The target is a DUF3006 domain-containing protein from Eubacteriales: MKQRAIVDRFEGEFIILECDDGKYIKINRANAPAMVGEGMVVWYEDDRILSIDEAETARQEYDLQKRFERLLGRRNLM

The starting binder is an antibody Fv: VH: EVQLVQSGAEVKKPGASVKVSCKASGYIFIRSNLYWVRQAPGQGLEWIGEISPRSGNTNFNEKFKSRATLTVDTSTSTAYLELSSLRSEDTAVYYCARGALLFYWGQGTLVTVSS VL: DIQMTQSPSSLSASVGDRVTITCKASQNVYEALAWFQQKPGKAPKGLIYSADTLQSGVPSRFSGSGSGTDFTLTISSLQPEDFATYYCQQSWAYPLTFGQGTKVEIK

The site spans a target loop around Ala34 and Met35, strand residues including Met40 and Arg48 through Ile52, and a helical stretch from Glu54 to Phe68. Numbering runs sequentially along each chain, not by an antibody scheme. No binder here has been made or tested; structures and binding effects alike are computed. Each step modifies the baseline, the best design so far.

Are heavy-chain Arg54 to Lys, Arg98 to Lys and Leu101 to Tyr together an upgrade on the starting design?

Result: Yes, a predicted upgrade, and the new baseline. In CDR-H3, Tyr101 trades leucine's contact with target Glu54 for packing on Ile52 and a hydrogen bond to its backbone. Lys98 keeps the salt bridge to target Glu61, and Lys54 in CDR-H2 gains one to Glu38. No single substitution can take the credit.

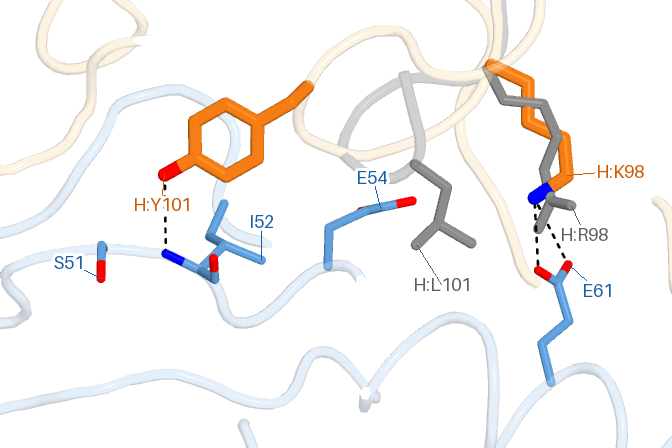
Heavy-chain Leu101 to Tyr and Arg98 to Lys, the old binder laid onto the new pose, with old side chains gray, new ones orange and target Ser51, Ile52, Glu54 and Glu61 blue. Here and below, any dashes link polar atoms that lie close in one sampled model; only those that persist from model to model count as bonds in the text.

What do heavy-chain Ile28 to Val and Tyr35 to Gly, plus light-chain Ser50 to Asp, do to binding?

Result: They impair predicted binding, so the baseline stays. Residue 28 shifts from target Leu64 to Gln65, glycine gives up tyrosine's packing on Met35, and aspartate loses serine's hydrogen bond to the Ile52 backbone. Any of these could contribute.

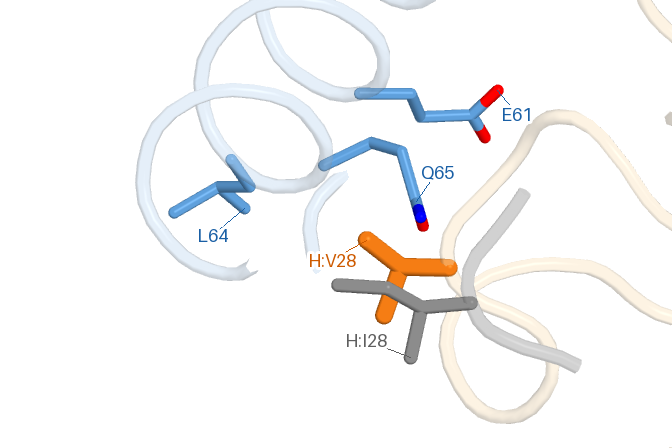
Heavy-chain Ile28 to Val, with target Glu61, Leu64 and Gln65.

Is binding preserved with light-chain Ser91 to Ile?

Result: Preserved and greatly improved in the prediction, making this the baseline. This CDR-L3 residue keeps its backbone hydrogen bond to target Ala34 and its packing on Met35, and now reaches Ile52 too. A branched, nonpolar side chain seems to suit those two hydrophobic neighbors better than a small hydroxyl.

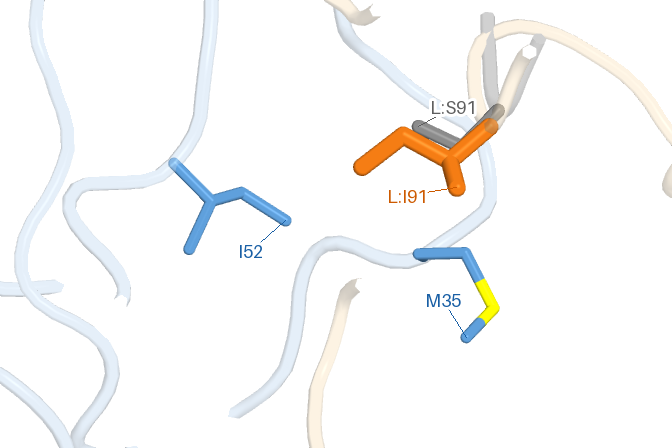
Light-chain Ser91 to Ile, with target Met35 and Ile52.

Is heavy-chain Tyr101 to Arg an upgrade?

Result: No, it's a large predicted downgrade. Tyrosine lies against target Ile52 and Glu54 and hydrogen-bonds to the Ile52 backbone. With arginine, the complex cannot be modelled reliably. Nearby glutamates might invite a positive charge, but it apparently cannot replace the ring.

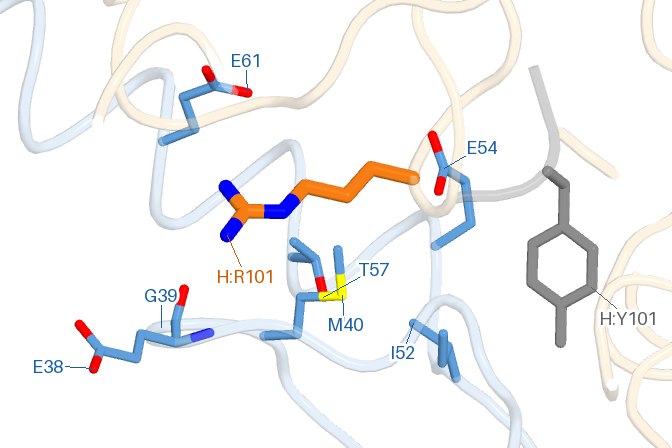
Heavy-chain Tyr101 to Arg, laid onto the earlier pose, with target residues including Ile52, Glu54 and Glu61.

What happens to binding with heavy-chain Ile28 to Tyr and light-chain Tyr30 to Glu and Ala32 to Arg?

Result: Predicted binding suffers badly, and no trustworthy pose emerges. In the baseline, Ile28 rests on target Leu64, Gln65 and Phe68, Tyr30 on Arg48 and Leu50, and light-chain Ala32 on Pro33. Crowding or misplaced charge is plausible, but the culprit is unknown.

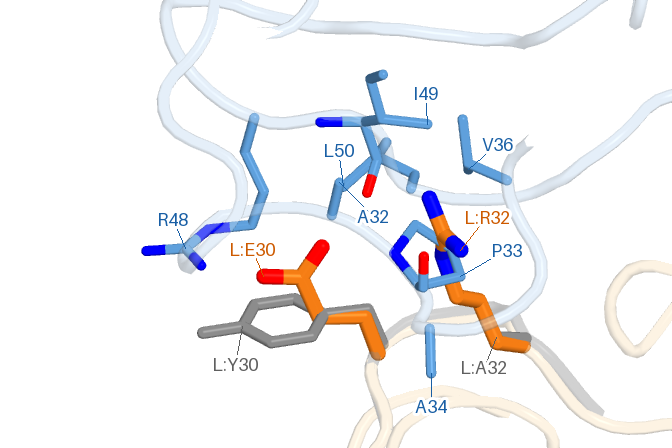
Light-chain Ala32 to Arg and Tyr30 to Glu, laid onto the earlier pose, with target residues including Pro33, Arg48 and Leu50.

Does binding survive heavy-chain Tyr27 to Ala?

Result: It is sharply reduced in the model. This CDR-H1 tyrosine packs against target Glu61, whereas alanine only grazes Gln65. The salt bridge from heavy-chain Lys98 to Glu61 also disappears, suggesting that the ring helps hold that pair together.

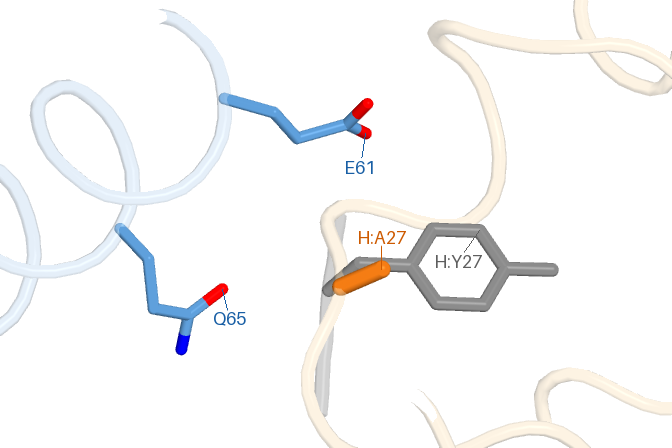
Heavy-chain Tyr27 to Ala, with target Glu61 and Gln65.

Does light-chain Glu31 to Phe improve on the baseline?

Result: No, it's a predicted downgrade. Phenylalanine still touches target Leu50, but the backbone hydrogen bond to that residue and the salt bridge to Lys2 are gone. Nonpolar contact alone seems a poor trade at this CDR-L1 position.

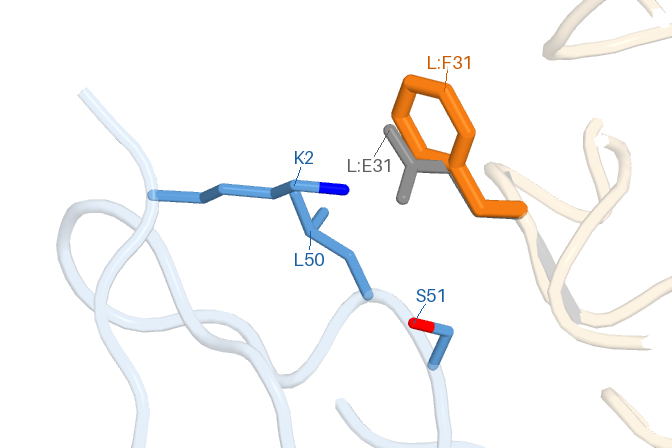
Light-chain Glu31 to Phe, with target Lys2, Leu50 and Ser51.

How does heavy-chain Tyr27 to Leu affect binding?

Result: It strongly impairs predicted binding. Leucine merely brushes target Glu61, and heavy-chain Lys98 again loses its salt bridge. Hydrophobic bulk apparently cannot stand in for tyrosine's long, flat side chain.

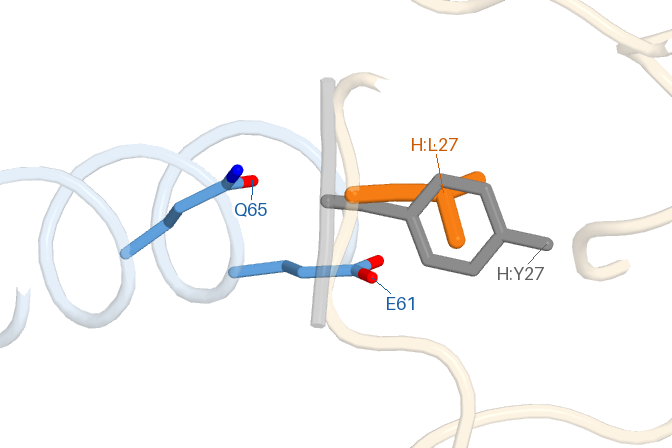
Heavy-chain Tyr27 to Leu, with target Glu61 and Gln65.

Is binding preserved with heavy-chain Tyr35 to Phe and Tyr104 to Leu, plus light-chain Ile91 to Val?

Result: No, it is predicted to fall. Phe35 still packs on target Met35, and residue 104 had little contact to lose. The shorter Val91 no longer reaches target Ile52, a likely cost, though this step cannot isolate it.

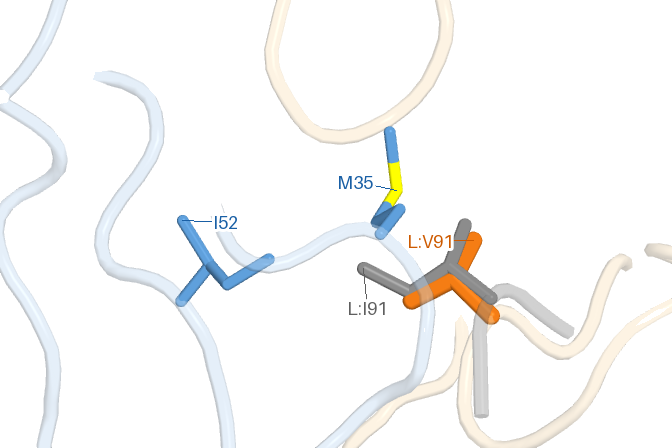
Light-chain Ile91 to Val, with target Met35 and Ile52.

Is heavy-chain Gly26 to Ser an upgrade?

Result: No, the computed downgrade is large. Glycine only skims target Gln65, and serine makes no lasting contact. Yet heavy-chain Ile28 and Arg31 lose their packing on target Leu64, and Lys98 its salt bridge, so the effect may be an indirect shift of CDR-H1.

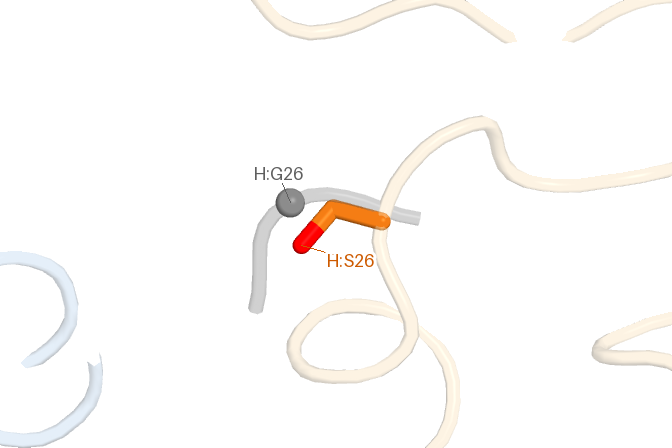
Heavy-chain Gly26 to Ser, with no target residue close enough to draw.

What do heavy-chain Ile30 to Thr and Leu102 to Phe, with light-chain Ile91 to Leu, do to binding?

Result: They weaken predicted binding greatly. Residue 30 stays off the interface and Phe102 gains packing on target Met35, but Leu91 loses Ile52. Light-chain Glu31 and Ser50 also lose hydrogen bonds to the target strand. The three effects are entangled here.

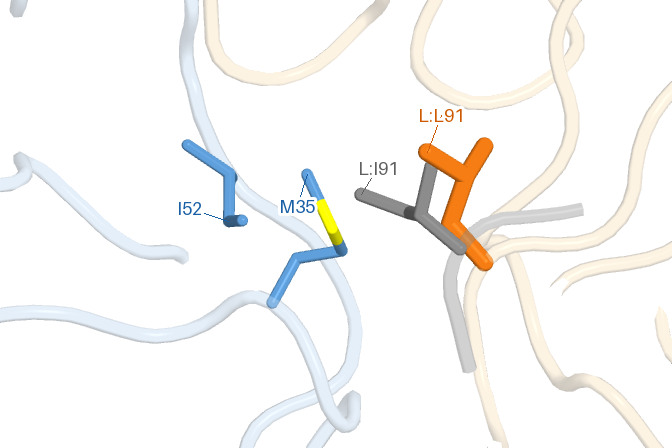
Light-chain Ile91 to Leu, with target Met35 and Ile52.

Is binding preserved with light-chain Tyr94 to Phe?

Result: Preserved and improved, by prediction, and this becomes the baseline. Removing the hydroxyl costs a hydrogen bond to the backbone of target Ala34, but the CDR-L3 ring stays on Ala34 and adds Met35. Nonpolar packing seems worth more here than that bond.

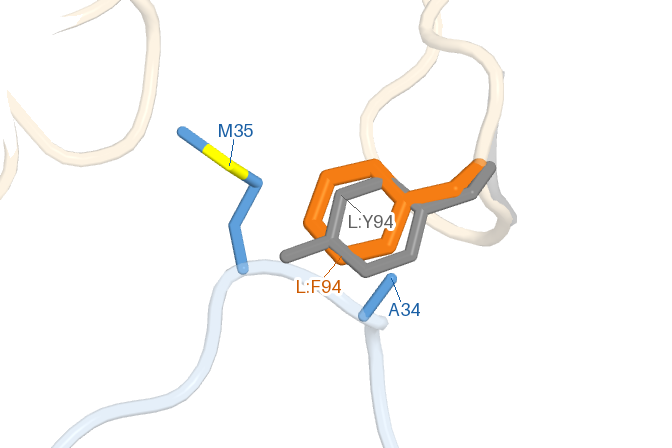
Light-chain Tyr94 to Phe, with target Ala34 and Met35.

Is heavy-chain Gly26 to Tyr an upgrade?

Result: No, it's a predicted sideways move, so glycine stays. A faint contact with target Gln65 becomes a hydrogen bond through the binder's backbone, with no evident benefit. Since tyrosine is tolerated, serine's penalty cannot simply reflect a lack of room or a strict need for glycine.

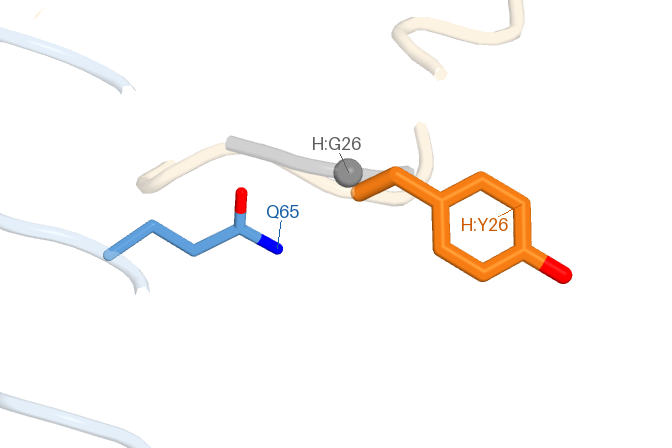
Heavy-chain Gly26 to Tyr, with target Gln65.

What does heavy-chain Tyr27 to His do to binding?

Result: It severely impairs modelled binding. The smaller ring loses the packing on target Glu61, and the heavy-chain Lys98 salt bridge breaks again. Heavy-chain Arg31 pairs with Glu61 instead, without rescuing the design. Aromatic character alone appears insufficient.

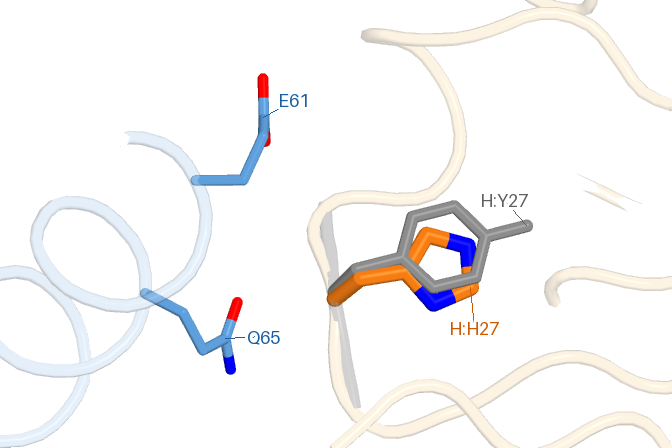
Heavy-chain Tyr27 to His, with target Glu61 and Gln65.

Does binding hold up with light-chain Tyr49 to Leu?

Result: No, it is expected to drop steeply. This framework tyrosine covers target Asp53, Glu54 and Ala55 and hydrogen-bonds to the Ala55 backbone. Leucine keeps only Glu54, probably because it lacks both the reach and the hydroxyl.

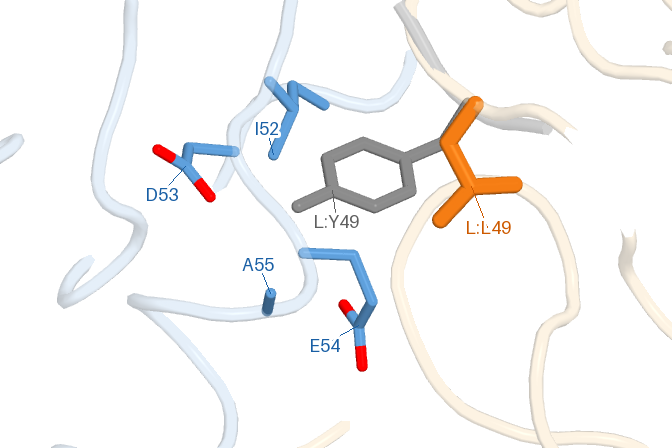
Light-chain Tyr49 to Leu, with target Ile52, Asp53, Glu54 and Ala55.

Are heavy-chain Arg31 to Lys and light-chain Tyr30 to Arg and Leu96 to Ile an upgrade?

Result: No, they are a major predicted downgrade. Lys31 loosens its hold on target Leu64, while Ile96 keeps Met35. Arg30 replaces a hydrogen bond and packing on target Arg48 with a positive charge beside it, making repulsion a suspect, though an unproven one.

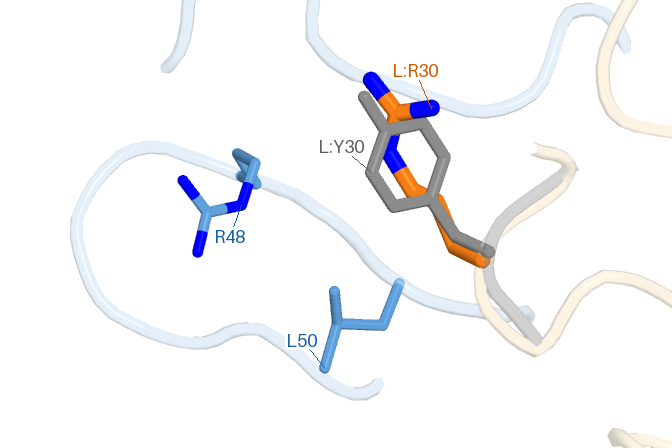
Light-chain Tyr30 to Arg, with target Arg48 and Leu50.

What does light-chain Ile91 to Leu do by itself?

Result: It greatly impairs predicted binding. Leucine keeps target Ala34 and Met35 but misses Ile52, and light-chain Glu31 and Ala32 lose their backbone hydrogen bonds to target Leu50. The two side chains are isomers, so branching seems to matter as well as size.

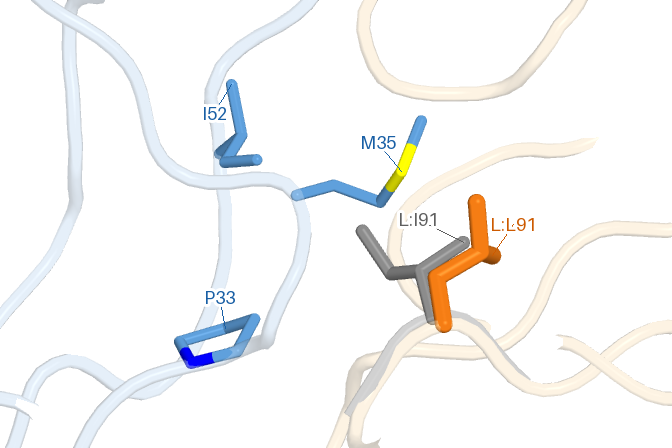
Light-chain Ile91 to Leu, with target Pro33, Met35 and Ile52.

Is binding preserved with heavy-chain Lys54 to Tyr and Tyr101 to Lys, plus light-chain Glu31 to Tyr?

Result: No, it is much reduced in the prediction, with no dependable pose. Lys54 is by now only marginally near target Glu38, but Tyr101 holds Ile52 and Glu31 pairs with Lys2. Similar substitutions at those two positions each hurt alone, so both may contribute.

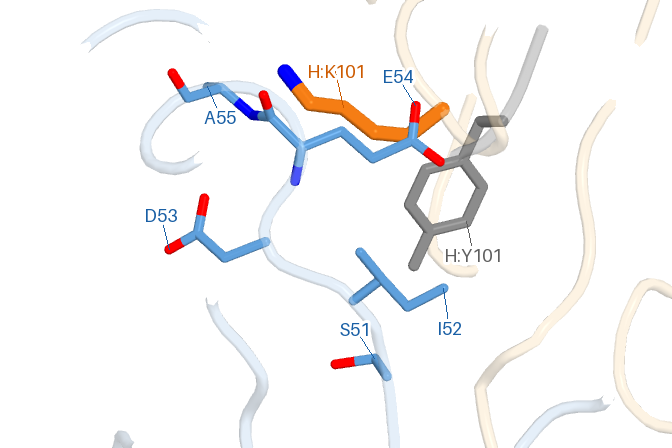
Heavy-chain Tyr101 to Lys, laid onto the earlier pose, with target Ser51 through Ala55.

The best design overall carries heavy-chain Lys54, Lys98 and Tyr101 with light-chain Ile91 and Phe94. It is predicted to bind far better than the start, with a confidently modelled interface.

Its sequence is: VH: EVQLVQSGAEVKKPGASVKVSCKASGYIFIRSNLYWVRQAPGQGLEWIGEISPKSGNTNFNEKFKSRATLTVDTSTSTAYLELSSLRSEDTAVYYCAKGAYLFYWGQGTLVTVSS VL: DIQMTQSPSSLSASVGDRVTITCKASQNVYEALAWFQQKPGKAPKGLIYSADTLQSGVPSRFSGSGSGTDFTLTISSLQPEDFATYYCQQIWAFPLTFGQGTKVEIK

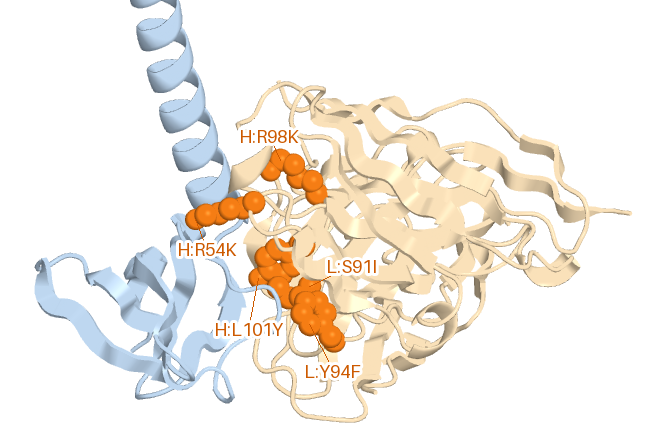
The final complex, target pale blue and binder pale orange, with side chains that differ from the start as orange spheres.

The predictions favor closely fitted nonpolar packing on target Met35 and Ile52: isoleucine at light-chain 91, phenylalanine at light-chain 94, and tyrosine at heavy-chain 101, which also bonds to the target backbone. Along the helix, they favor tyrosine at light-chain 49 and heavy-chain 27, the latter beside the salt bridge from heavy-chain Lys98 to target Glu61. Along the strand, they favor light-chain Glu31 facing target Lys2 and, less certainly, light-chain Tyr30 against Arg48.

They disfavor leucine at light-chain 91, smaller side chains at heavy-chain 27 or light-chain 49, serine at heavy-chain 26, and positive charge at heavy-chain 101 and perhaps light-chain 30.